The target was the rhodanese-like protein from Lactobacillaceae.

Target sequence: MIVYSTDINAASRVAFAALWTGVNNIKIIDGGYKGWTKSDYQVKTGRATLPKTATDFGVEVPANPQYEIKTPAEVVAQQKQDPDLVLASTRSWQEFTGVVSGYSYIKDKGEPKGAVYAKSSLTSADVAYLLNKDGTIKDVSQIAPAWEKWGIKSTSNIDFYCGTGWRAATAFFIAYQGGWKNIHLYDGGWYAWDKANKKDAATYPVQVGDPHSDKVKYLD

Starting minibinder: DEFERLIRTLREQFDAEAERLAENSDEPVSPFRMRARRTDEALDLELILPGRPDAPVFVHPER

Every structure and outcome here was computed, so effects on binding are predictions rather than measurements.

## Round 1: Position 40

We begin in a binder loop, with aspartate 40 to serine. The aspartate had no lasting contact with the target. The modelled interface was essentially unchanged. Serine found no partner either, which probably explains the indifference, and the starting design remained the baseline.

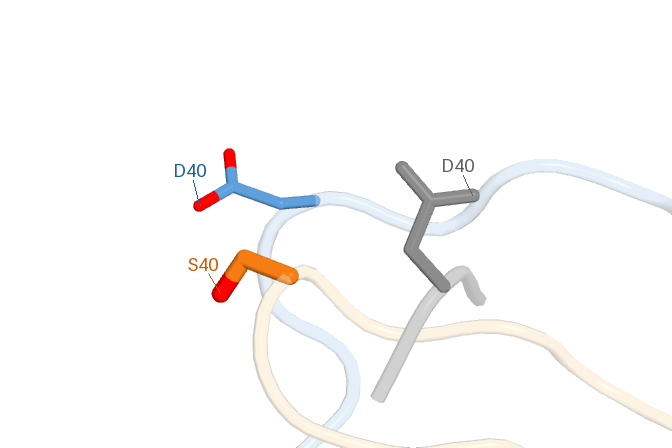
Aspartate 40 to serine near the target's own Asp40, with the old side chain gray, the new one orange and the target blue. Each close-up shows one of several predicted models, with close polar atoms joined by dashes; the text follows the consensus of the predictions, so the two can differ.

## Round 2: Positions 13 and 37

Next came glutamine 13 to glutamate, in the binder's first helix, and arginine 37 to valine, in its first strand. The glutamine had rested against target Trp20, while the arginine had no regular partner.

The modelled interface held level, so neither was kept. In a shifted pose, the glutamate formed a salt bridge with target Arg13 but also lay near target Glu68 and Asp187, so attraction and repulsion may have cancelled. The valine made no stable contact.

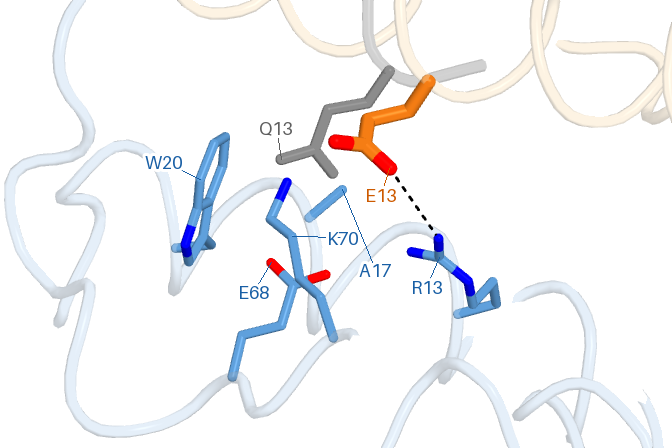
Glutamine 13 to glutamate, with target Arg13, Trp20 and Glu68.

## Round 3: Position 2

At the start of the helix, glutamate 2 to serine replaced a side chain that lay against target Phe57. This improved the modelled interface and became the baseline.

Serine itself held on to nothing, but the binder shifted and its Asn24 reached target Tyr105. Shedding a negative charge near target Asp56 may have helped, though the contacts leave the cause open.

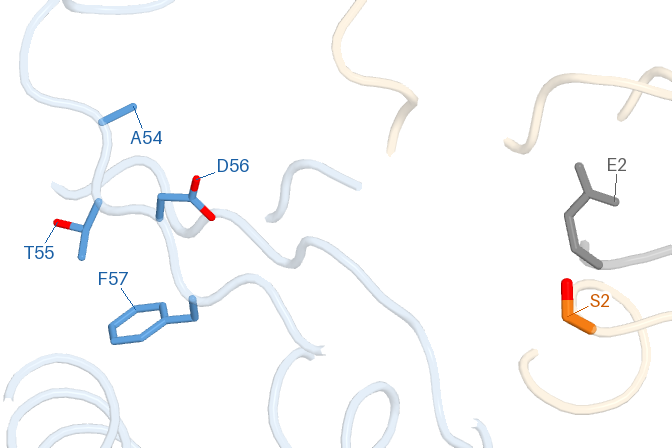
Glutamate 2 to serine, beside target Asp56 and Phe57.

## Round 4: Positions 13 and 51

Glutamine 13 to alanine was paired with glycine 51 to asparagine, in a loop. In the baseline's pose, the glutamine hydrogen-bonded to target Arg13, and the glycine had no steady partner.

The modelled interface deteriorated, and the pair was dropped. Neither new residue engaged the target, and binder Glu62 slipped away from target Lys27. The missing hydrogen bond could be responsible, but so could the loss of a flexible glycine.

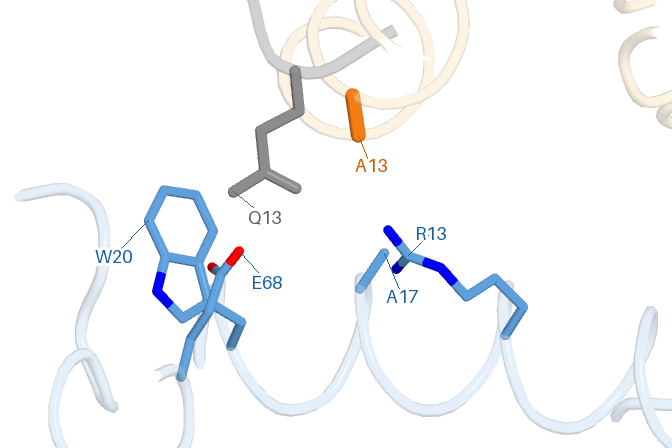
Glutamine 13 to alanine, with target Arg13, Ala17 and Trp20.

## Round 5: Position 55

Alanine 55 to glutamate changed a loop residue whose backbone hydrogen-bonded to target Ser5. The result was a poorer modelled interface, so alanine stayed.

The glutamate hydrogen-bonded to target Thr6 instead, but pressed against the like-charged target Asp7. Repulsion plausibly drove the accompanying shift, which cost the binder's helix its contacts with target Arg13, Tyr105 and, through Arg20, Tyr191.

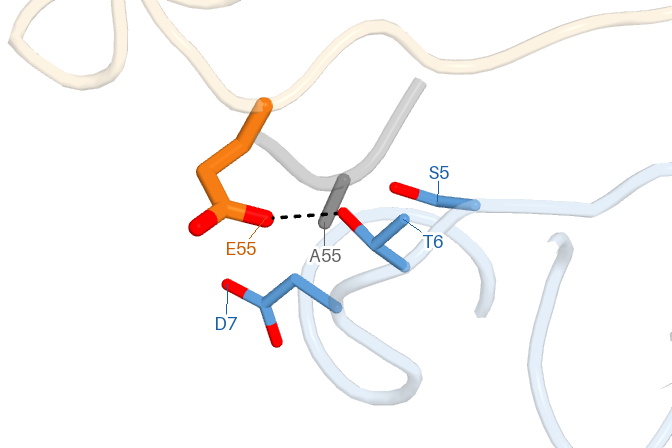
Alanine 55 to glutamate, alongside target Ser5, Thr6 and Asp7.

## Round 6: Positions 13, 20, 49 and 55

This round combined glutamine 13 to arginine, arginine 20 to asparagine, leucine 49 to valine and alanine 55 to threonine. On the target, Gln13 had bonded to Arg13 and Ala55 to Ser5, while Arg20 had touched Thr164 and Tyr191, and Leu49 had nestled against Ala10, Val14 and Trp166.

The modelled interface deteriorated sharply, and all were discarded. No reliable pose emerged, so there were no new contacts to read. An arginine facing target Arg13 and a shortened hydrophobic side chain at 49 were both suspects, but neither was tested alone.

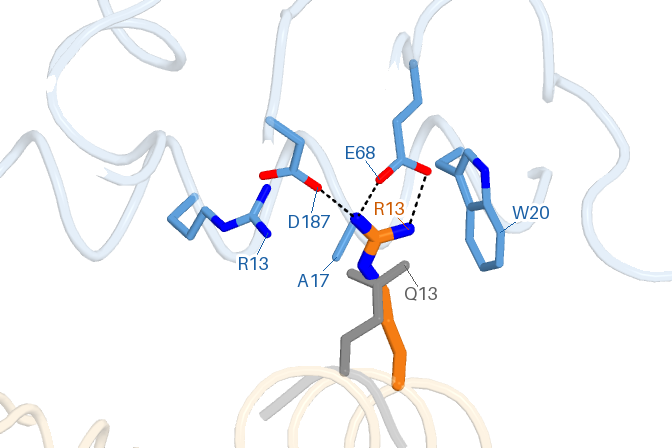
Glutamine 13 to arginine, with target Arg13, Glu68 and Asp187.

## Round 7: Position 10

Back in the helix, leucine 10 only grazed target Val14 and Ala17, and the substitution was leucine 10 to phenylalanine. The modelled interface improved, giving a new baseline.

The ring settled onto target Val14, Ala17 and Ala18. Such small side chains leave room on a helix surface, and the larger residue probably filled it. The pose shifted too, bringing binder Phe14 onto target Ala17 while giving up contacts with target Tyr105 and Lys27.

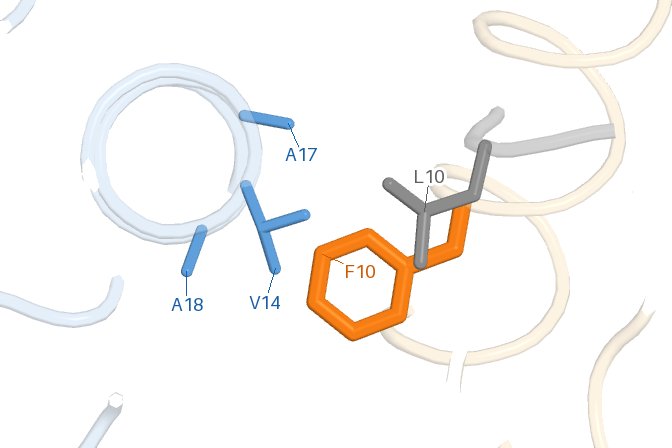
Leucine 10 to phenylalanine, facing target Val14, Ala17 and Ala18.

## Round 8: Positions 20 and 24

Farther along the helix came arginine 20 to methionine and asparagine 24 to aspartate. The arginine now sat near the similarly charged target Arg13, and the asparagine lay against target Tyr191 and hydrogen-bonded to it.

Together they improved the modelled interface and entered the baseline. Methionine leaned on Tyr191, while aspartate preserved the asparagine's contacts and added a salt bridge to target Lys195. Relieving a repulsion and gaining an attraction could each have helped, and we cannot divide the credit.

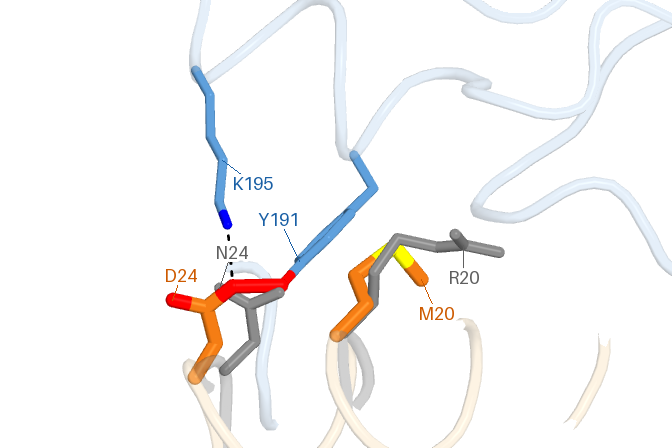
Arginine 20 to methionine and asparagine 24 to aspartate, with target Tyr191 and Lys195.

## Round 9: Position 6

Leucine 6 to lysine altered a helix residue nestled against target Met1 and Ala18. A large deterioration of the modelled interface followed, and leucine was retained.

The lysine lay against target Thr21 and Val23 instead. As the binder moved, its Thr9 lost a hydrogen bond to Thr21, and its Glu17 stopped packing against target Trp166. The leucine's hydrophobic site was probably inhospitable to a charge.

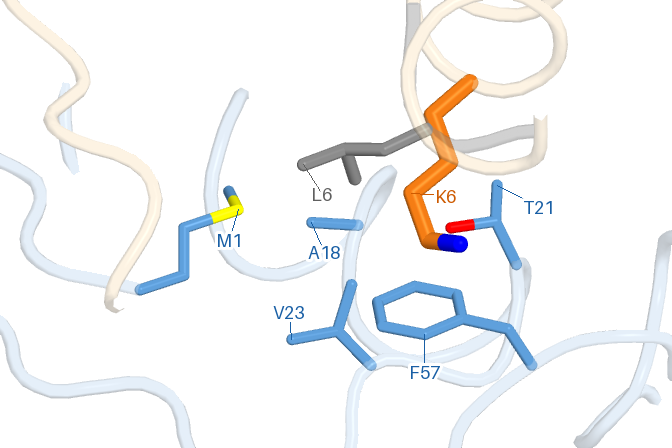
Leucine 6 to lysine, among target Met1, Ala18, Thr21 and Val23.

## Round 10: Position 61

In the binder's third strand, proline 61 to glutamine replaced a residue touching target Met1. Here the modelled interface improved, and glutamine joined the baseline.

It also touched Met1, so the contacts did not explain the gain. One possibility is that this strand, which paired with the target's first strand, sat more comfortably without proline's constrained backbone.

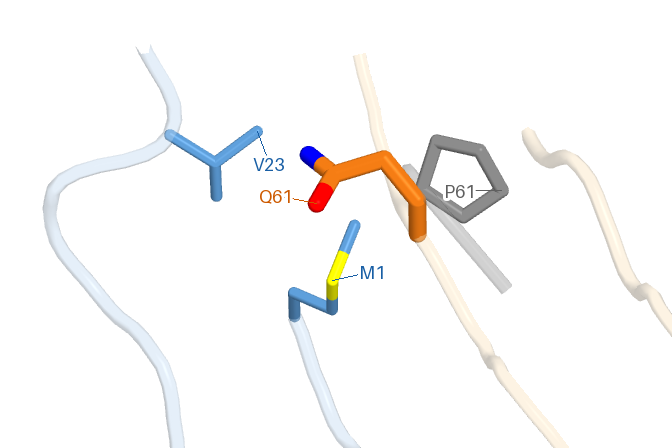
Proline 61 to glutamine, next to target Met1 and Val23.

## Round 11: Positions 1, 2, 37 and 58

The substitutions were aspartate 1 to methionine, serine 2 to isoleucine, arginine 37 to valine and phenylalanine 58 to tyrosine. Asp1 and Ser2 had no settled contacts, and Arg37 just brushed target Asp40. Phe58 lay against target Tyr4 and hydrogen-bonded with it, backbone to backbone.

The set improved the modelled interface and was carried forward whole. Ile2 reached target Val23, Val37 met target Ala48, Tyr58 kept the phenylalanine's contacts, and Met1 stayed free. The added hydrophobic contacts may have helped, but this round could not single out a cause.

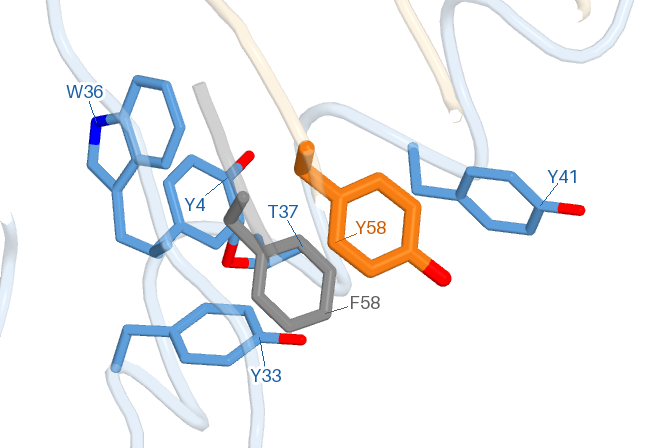
Phenylalanine 58 to tyrosine, with target Tyr4, Tyr33 and Trp36.

## Round 12: Position 58

Tyrosine 58 to phenylalanine removed the hydroxyl from the residue paired with target Tyr4. It made no appreciable difference to the modelled interface, and tyrosine stayed.

Phenylalanine kept both the backbone bonding and the packing, suggesting that the hydroxyl had contributed little. Elsewhere, binder Met20 gained a backbone hydrogen bond to target Tyr191, while binder Gln13 lost its bond to target Arg13.

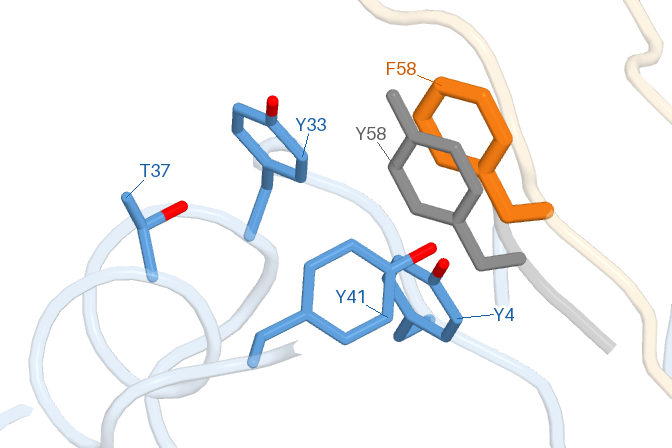
Tyrosine 58 to phenylalanine, with target Tyr4, Tyr33 and Tyr41.

## Round 13: Position 47

In the second strand, leucine 47 to phenylalanine enlarged a side chain touching target Val14. The modelled interface deteriorated badly, and the substitution was rejected.

The ring still touched Val14, but binder Ala55 lost its backbone bond to target Ser5. That alone hardly explains so large a decline, and perhaps the ring crowded a site that leucine already filled.

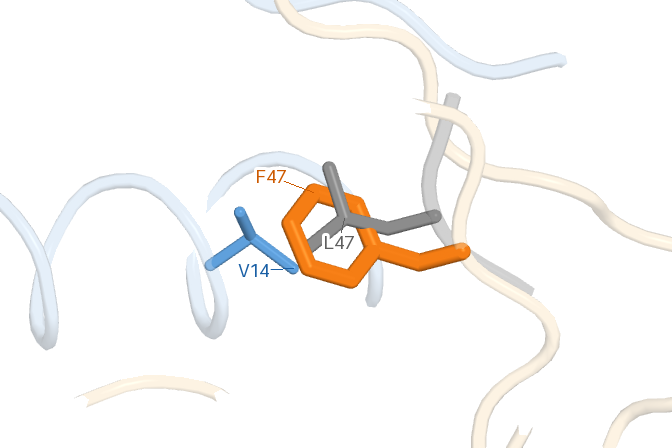
Leucine 47 to phenylalanine, against target Val14.

## Round 14: Position 58

Tyrosine 58 to leucine took away the ring that rested on target Tyr4. The modelled interface was about as good as before, and the baseline stood.

Leucine maintained the backbone pairing and packed against both Tyr4 and target Trp36. Apparently this position did not need an aromatic side chain.

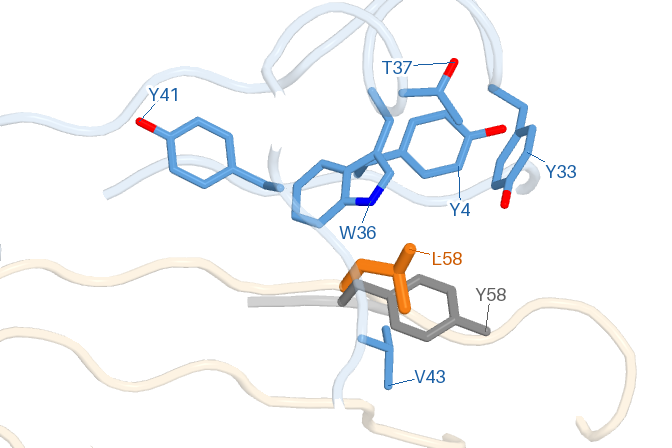
Tyrosine 58 to leucine, with target Tyr4 and Trp36.

## Round 15: Position 37

Valine 37 to aspartate put a charge where the binder's first strand touched target Ala48. Little changed in the modelled interface, so valine remained.

Aspartate made no lasting contact, implying that the touch on Ala48 was dispensable. With position 58 also tolerant, the gain in round 11 more likely came from positions 1 and 2, though neither substitution was isolated.

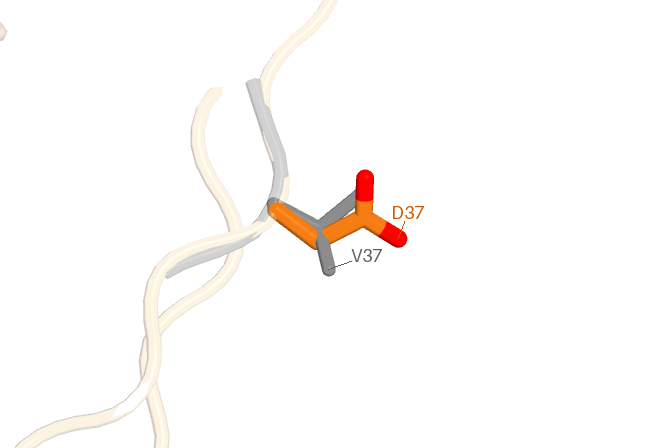
Valine 37 to aspartate, with no target residue near enough to be drawn.

## What the predictions favor

The best design was the baseline from round 11, whose modelled interface was confidently predicted and greatly improved over the start.

Final sequence: MIFERLIRTFREQFDAEAEMLAEDSDEPVSPFRMRAVRTDEALDLELILPGRPDAPVYVHQER

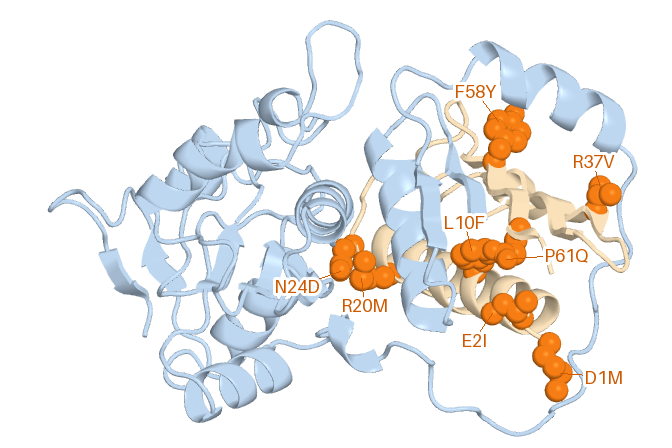
The whole final complex, with the target pale blue, the binder pale orange and side chains differing from the start as orange spheres.

So what does this target want? The predictions favor hydrophobic cover for its Val14, Ala17 and Ala18, with phenylalanine at binder position 10 and leucine at 6 and 47. Binder Phe14, Leu49 and Val57 completed that cover, though none was varied alone. They also favor a strand paired with target Ile2 and Tyr4, with glutamine over proline at 61 and any of tyrosine, phenylalanine or leucine at 58.

Along the binder's helix, they favor methionine at 20 together with aspartate at 24, facing target Tyr191 and Lys195, and an uncharged residue at 2. Binder Glu17 bonded to target Trp166, and Arg52 to target Asp7, but neither was tested. Positions 37 and 40 appeared tolerant.

The predictions argue against lysine at 6, a bulky ring at 47 and a negative charge at 55, beside target Asp7. Extra bulk seemed to help where a residue barely reached the target, and to hurt where the fit was already close.